# Mutating an antibody Fv against an RCK C-terminal domain-containing protein

A tryptophan in a short helical stretch near the N terminus was the bulkiest landmark of the site on this target, an RCK C-terminal domain-containing protein. Beside it lay strands rich in hydrophobic side chains and loops bearing several charges. All structures here were computed, and each reported effect came from a model's assessment of the interface, not from measurement.

Target sequence: MREWALGAPGRIVTWPAPDAYVLVEGVLLRMRPDPPDMPPGTEVVVGQDTERRSLVAHRAAPGTGDGRAGDE

Starting Fv: VH: EVQLVESGPSLVKPSQTLSLTCSVTGDSVTSNMWNWIRKFPGNKLEFMGYILKSGFTGYKPSLKSRISITRDTSKNQYFLQLNSVTAEDTATYYCARTNTYKPSGNVGMDYWGQGTSVTVSS VL: DIQMTQTTSSLSASLGDGITISCRASQDIIKFLNWYQQKPDGTVKLLIYYASNLQSGVPSRFSGSGSGTDYSLTISNLEQEDIATYFCQQAFDQPRTFGGGTKLEIK

Binder residues carry H: for the heavy chain or L: for the light chain, and target residues have no prefix. Numbering is sequential along each chain and follows no antibody scheme. Each mutant was built on and compared with the best design so far, called the reference.

At the start, CDR-H2 lay against target W4, E25 and V27, CDR-H3 reached L23, E25 and the charged tail from D66 to D71, and the light chain covered V13, T14, Y21 and L28.

## L:Q94E

L:Q94E gave a gain in predicted affinity. The glutamine, in CDR-L3, had made no steady contact with the target, and the glutamate only grazed V27. The mutation added a negative charge with little change in size, but so faint a contact did not explain the gain. This mutant became the reference.

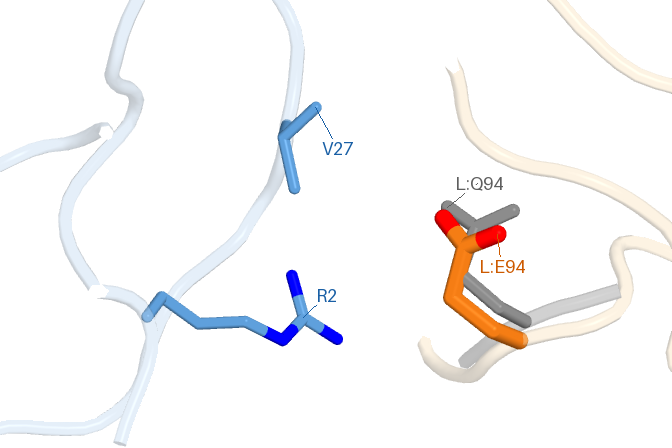
L:Q94E with target R2 and V27, showing the old side chain in gray, the new one in orange and target residues in blue. In every panel, a dashed line is a polar contact in that particular model; the discussion ignores those that don't recur across predictions.

## H:F56Y

When H:F56Y was introduced, predicted binding stayed about the same. Either ring packed against W4 from CDR-H2, suggesting that the aromatic contact was indifferent to an added hydroxyl. The reference kept its phenylalanine.

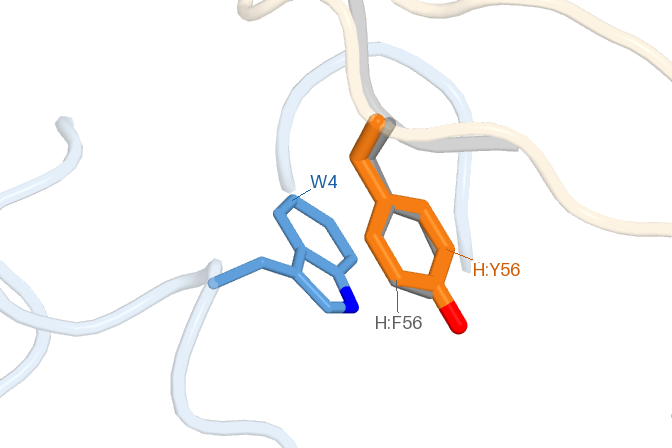
H:F56Y beside target W4.

## H:Y101R

H:Y101R made no real difference to modelled complex formation. In CDR-H3, the tyrosine had rested against D66 and R68, with a main-chain hydrogen bond to G70. The arginine instead lay against D71 and formed a salt bridge with it, while H:S31 lost its hydrogen bond to R68. One hold on the charged tail seemed as good as the other, and the mutation was not kept.

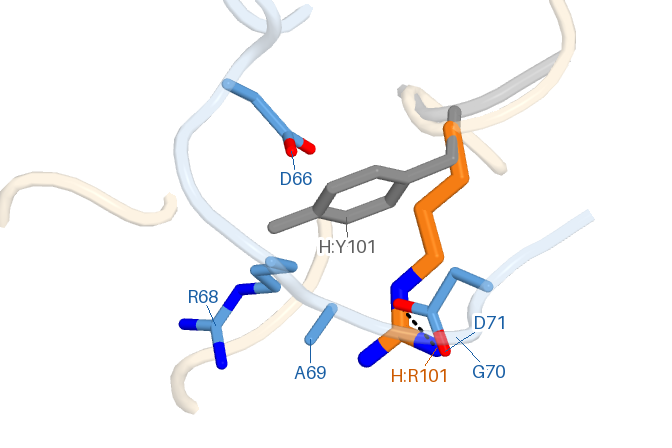
H:Y101R with target D66, R68, A69, G70 and D71.

## H:S31A

H:S31A was predicted to be a neutral change. The CDR-H1 serine had hydrogen-bonded to R68, whereas alanine, lacking the hydroxyl, made no lasting contact. That bond probably contributed little, as is common where water competes for polar groups. The reference was unchanged.

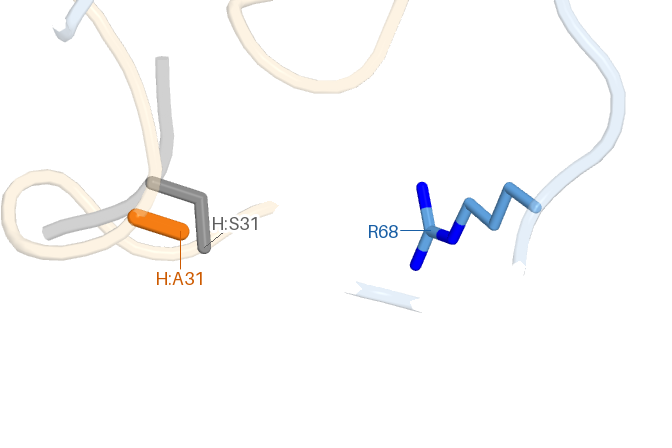
H:S31A near target R68.

## H:Y50F

With the binder carrying H:Y50F, its computed affinity held steady. Phenylalanine packed against V27 as the CDR-H2 tyrosine had, so the hydroxyl appeared dispensable against this nonpolar side chain. With nothing gained, the tyrosine stayed.

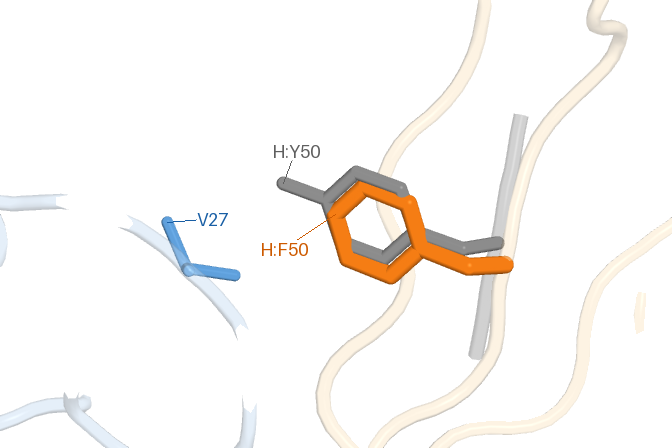
H:Y50F against target V27.

## H:K53Y + H:N106I

The double mutant H:K53Y + H:N106I showed a large loss of predicted affinity. H:K53 in CDR-H2 had made a salt bridge with D66 and a hydrogen bond from its backbone to E25, while H:N106 in CDR-H3 had only brushed L23. The mutant could not be placed reliably on the target, leaving no new contacts to interpret. Removing a positive charge near acidic residues may have hurt, but neither mutation could be blamed individually. Both were discarded.

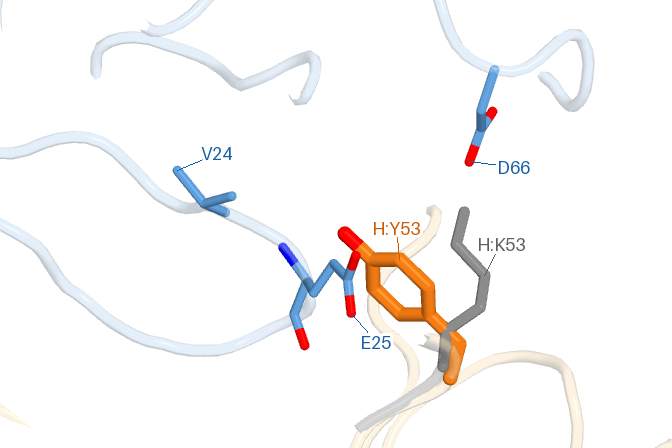
H:K53Y with target V24, E25 and D66, the mutant superimposed on the reference pose.

## L:Q55H

Introducing L:Q55H left predicted binding much as it was. Neither glutamine nor histidine at this CDR-L2 position engaged the target consistently, which fitted the lack of effect. The mutation was not retained.

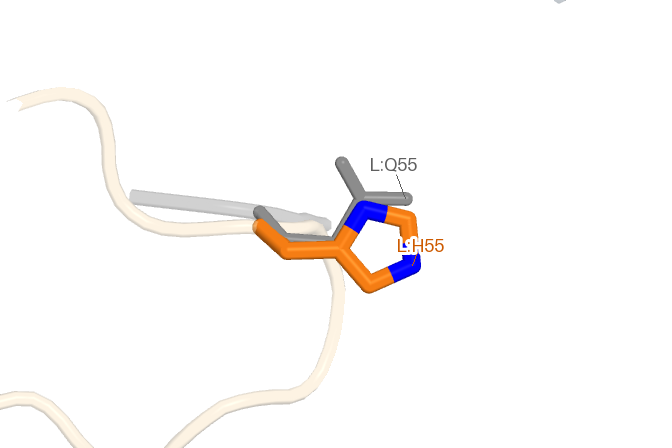
L:Q55H, with no target residue close enough to be drawn.

## H:Y50G

The consequence of H:Y50G for modelled complex formation was a loss. Glycine gave up the packing against V27, and new contacts from H:P103 to R11 and E72 did not compensate. Since phenylalanine had been tolerated here, the ring was probably what counted, although glycine could also have loosened the backbone. The reference stood.

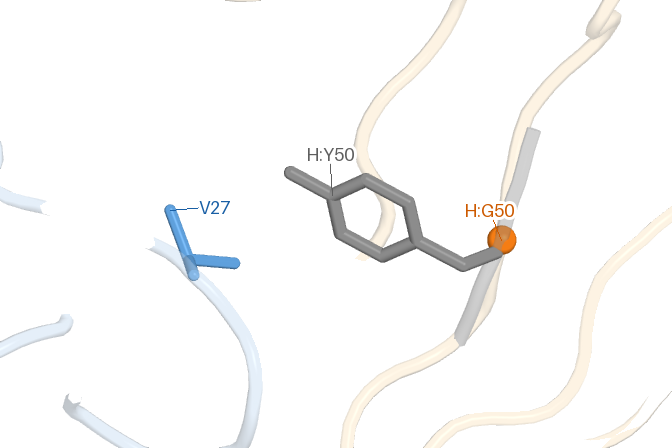
H:Y50G near target V27.

## H:L52F

H:L52F was a severe setback in the prediction. The leucine had sat among W4, E25 and V27, and with phenylalanine in this CDR-H2 position no trustworthy complex emerged. Both side chains are hydrophobic, so shape was the likelier problem: a space suited to a branched leucine may not have admitted a larger, flat ring. The leucine was kept.

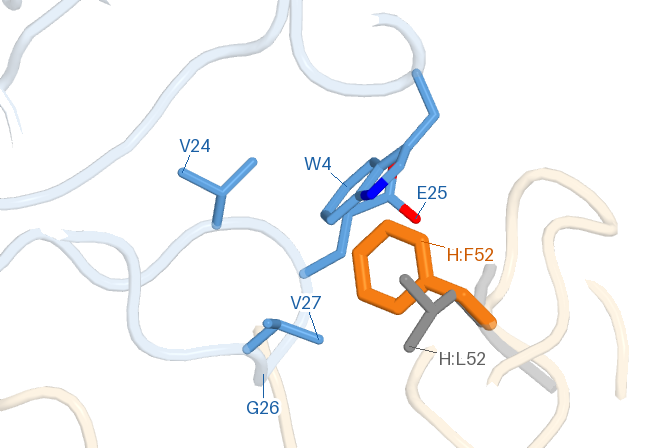
H:L52F with target W4, V24, E25, G26 and V27, the mutant overlaid on the reference pose.

## H:T100K

When the binder carried H:T100K, its predicted affinity fell. Threonine and lysine both packed against E25 from CDR-H3, but the lysine formed no salt bridge with it. Elsewhere, L:E94 gained a salt bridge with R2 and H:S31 lost its bond to R68. The contacts gave no clear cause, though a long, charged side chain left unpaired may have suited the spot less well than a compact one. The mutant was dropped.

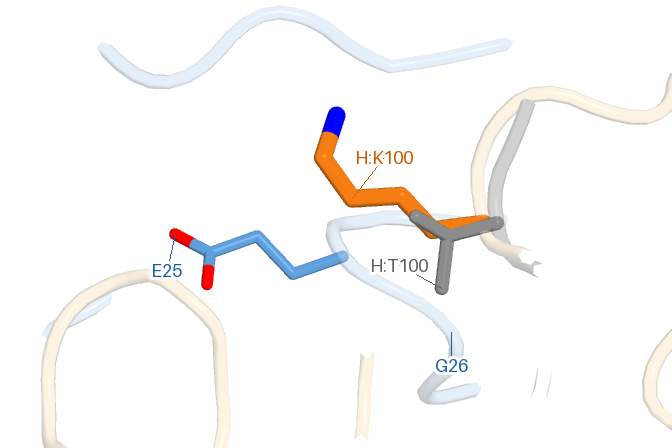
H:T100K beside target E25 and G26.

## L:F32D

L:F32D lowered predicted affinity. The CDR-L1 phenylalanine had spanned V13, T14 and L28, while the aspartate scarcely reached L28. CDR-H3 also adjusted: H:P103 made a backbone hydrogen bond to R11, and H:N106 replaced H:V107 against L23. The likely cost was exchanging a broad nonpolar contact for a short carboxylate facing a largely hydrophobic patch. The reference did not change.

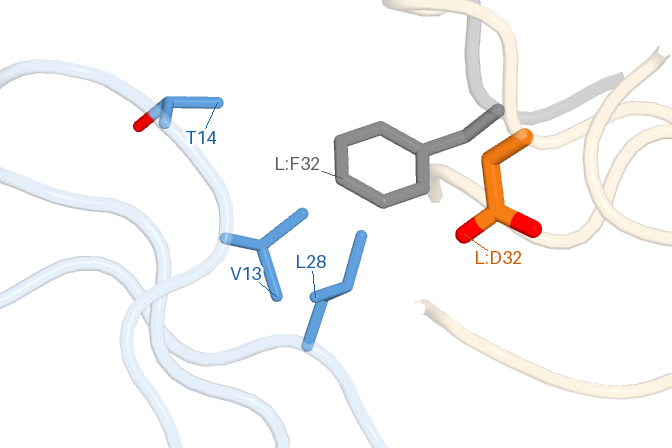
L:F32D with target V13, T14 and L28.

## H:S31N

With H:S31N introduced, modelled binding remained about level. The serine's hydrogen bond to R68 gave way to a glancing contact from asparagine. As with alanine, losing the bond carried no apparent penalty, again suggesting a peripheral position. The serine remained.

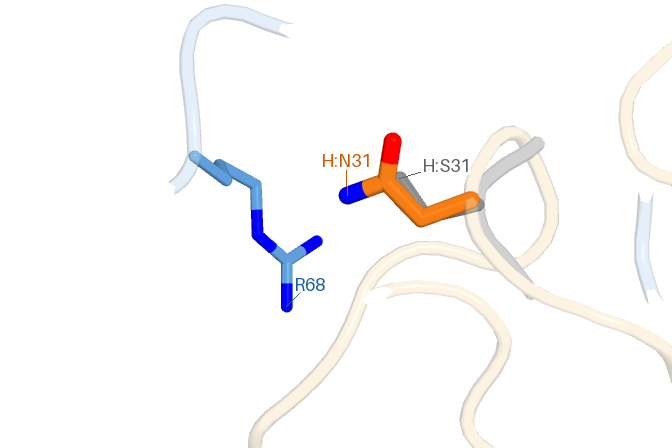
H:S31N near target R68.

## H:G105N

For modelled complex formation, H:G105N meant a gain. The glycine had lightly touched V13 and L23, and the asparagine added only a similar touch on R11. The larger changes lay around it: H:P103 packed against G10 and R11, and H:V107 against G26. Meanwhile H:K53 lost its salt bridge with D66, H:Y101 its packing on D66, and H:S31 its bond to R68.

Replacing a flexible glycine may have settled CDR-H3 against the target's strands, a gain that apparently outweighed the lost contacts with the tail. This mutant, still carrying L:Q94E, became the reference.

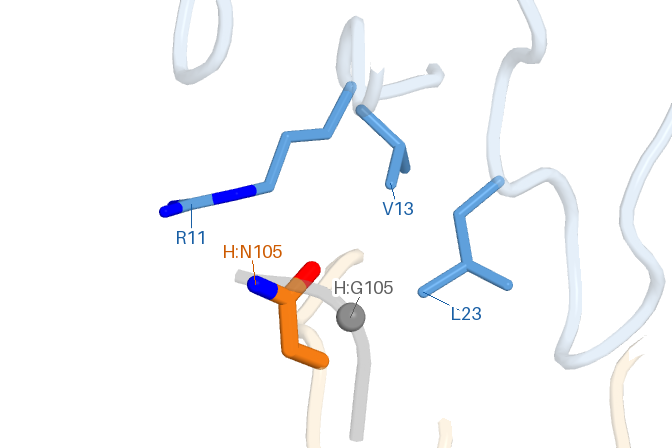
H:G105N with target R11, V13 and L23.

## H:S54Y + H:V107A

H:S54Y + H:V107A amounted to a predicted setback. In CDR-H2, the serine had hydrogen-bonded to E25 through both backbone and side chain; tyrosine merely packed against it, and the backbone bond from H:K53 to E25 vanished too. In CDR-H3, alanine barely reached L23 and G26, which valine had covered.

The light chain gained contacts, with L:I30 on Y21, L:Y50 on V13 and a salt bridge from L:E94 to R2, but these did not make up the difference. Either the lost hydrogen bonds or the thinner packing could have been responsible. Neither mutation was carried forward.

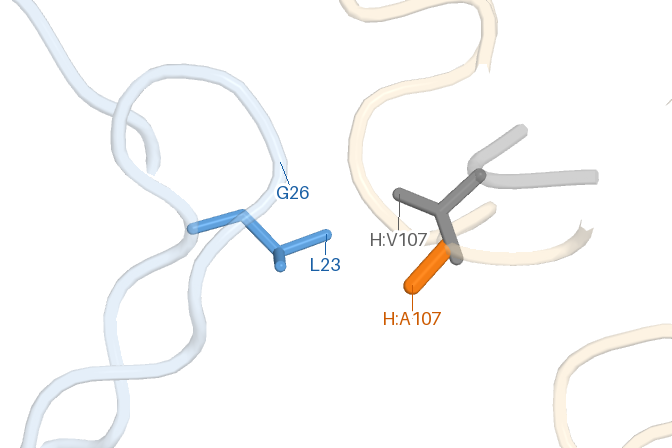
H:V107A with target L23 and G26.

## H:V107P

Once the binder carried H:V107P, its computed affinity dropped. Proline kept the valine's contact with L23 but lost that with G26, while H:Y101 picked up D71, L:I30 Y21 and L:Y50 V13. Like alanine, proline covered this surface less fully than valine, and its ring may also have constrained the loop unfavorably. The valine stayed.

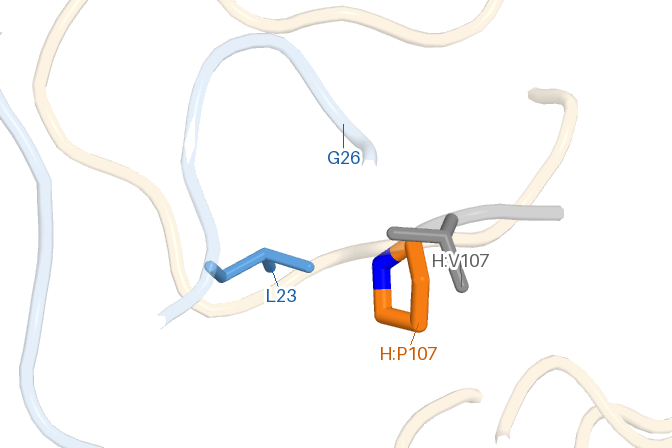
H:V107P with target L23 and G26.

## H:F56Y + H:P103N

H:F56Y + H:P103N brought a gain in predicted affinity. The aromatic contact with W4 persisted. In CDR-H3, proline had only packed against P9, G10 and R11, whereas asparagine hydrogen-bonded to the backbones of P9 and E25 and packed against G10 and L23. H:K102 also gained a backbone hydrogen bond to R11, and L:F32 reached L23.

Unlike proline, asparagine offers a polar amide well suited to unpaired main-chain groups. Because H:F56Y alone had been neutral, H:P103N was the likelier source of the gain, though it was never tested singly and that comparison had used an earlier reference. Both mutations entered the reference.

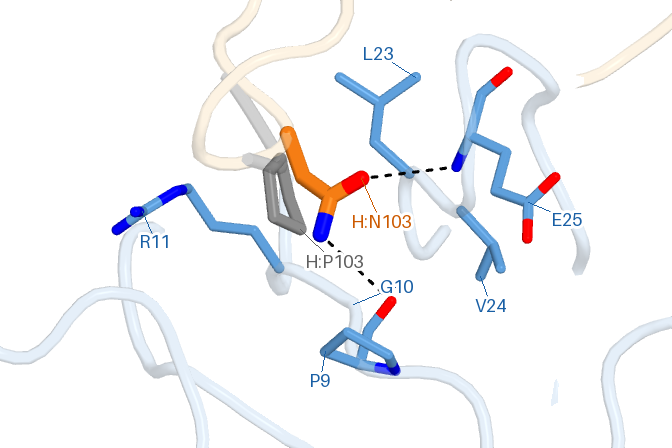
H:P103N with target P9, G10, R11, L23, V24 and E25.

## L:F92P

When L:F92P was introduced, predicted binding weakened. The CDR-L3 phenylalanine had packed against Y21 and L28, and proline retained only L28. In the heavy chain, H:N103 lost its bond to P9 and its packing on G10, and H:K102 its bond to R11. New contacts from H:M33 to G26, H:L52 to E25 and H:N105 to R11 did not offset this. Losing the aromatic ring may have shifted how the whole Fv sat. The reference was retained.

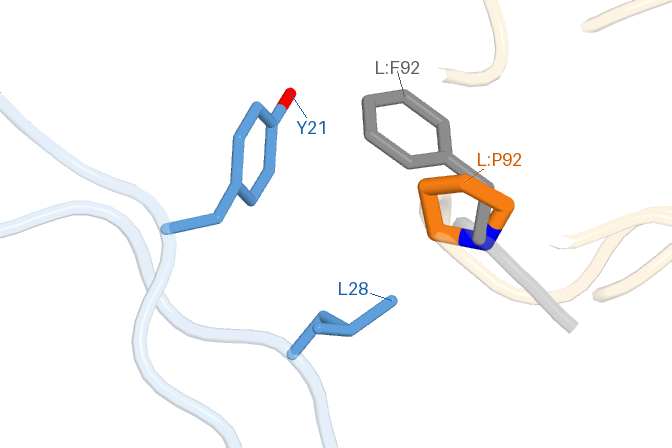
L:F92P with target Y21 and L28.

## The resulting design

The best design overall carried L:Q94E + H:G105N + H:F56Y + H:P103N. Its interface was modelled with confidence, and its predicted binding was far better than that of the starting Fv.

Final Fv: VH: EVQLVESGPSLVKPSQTLSLTCSVTGDSVTSNMWNWIRKFPGNKLEFMGYILKSGYTGYKPSLKSRISITRDTSKNQYFLQLNSVTAEDTATYYCARTNTYKNSNNVGMDYWGQGTSVTVSS VL: DIQMTQTTSSLSASLGDGITISCRASQDIIKFLNWYQQKPDGTVKLLIYYASNLQSGVPSRFSGSGSGTDYSLTISNLEQEDIATYFCQQAFDEPRTFGGGTKLEIK

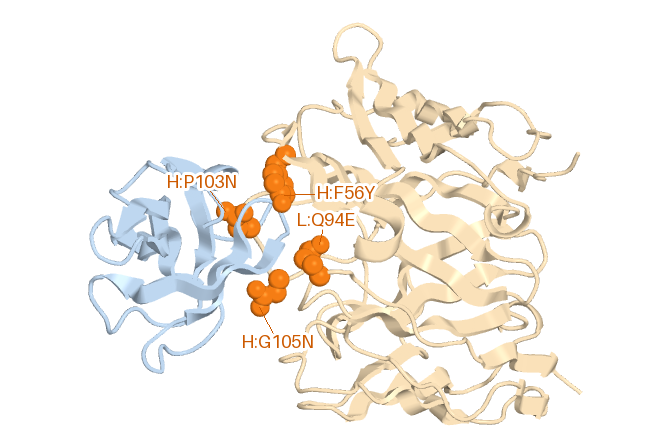
The final complex, with the target in pale blue, the binder in pale orange and side chains that differ from the start as orange spheres.

## What the target wanted from a binder

The predictions favored well-fitted nonpolar side chains over the hydrophobic surface: an aromatic ring at H:50 against V27, leucine at H:52 between W4 and V27, either phenylalanine or tyrosine at H:56 on W4, and valine at H:107 over L23 and G26. In the light chain they favored phenylalanine at L:32 against V13, L23 and L28, and at L:92 against Y21 and L28.

The polar anchors in the best model were H:K53 and H:S54 bonding to E25, H:N103 to the backbones of P9 and E25, H:K102 to R11, and L:R96 to the G26 backbone, with a compact H:T100 resting on E25. Asparagine at H:105 and glutamate at L:94 were also favored, although neither made a firm contact in that model. The changes tried at H:31, H:101 and L:55 mattered little, and contacts with the charged tail appeared expendable.

The predictions argued against a ring at H:52, glycine at H:50, lysine at H:100, aspartate at L:32, and proline at H:107 or L:92. Tyrosine at H:53 or H:54 also warranted caution, though each was tried only alongside another mutation.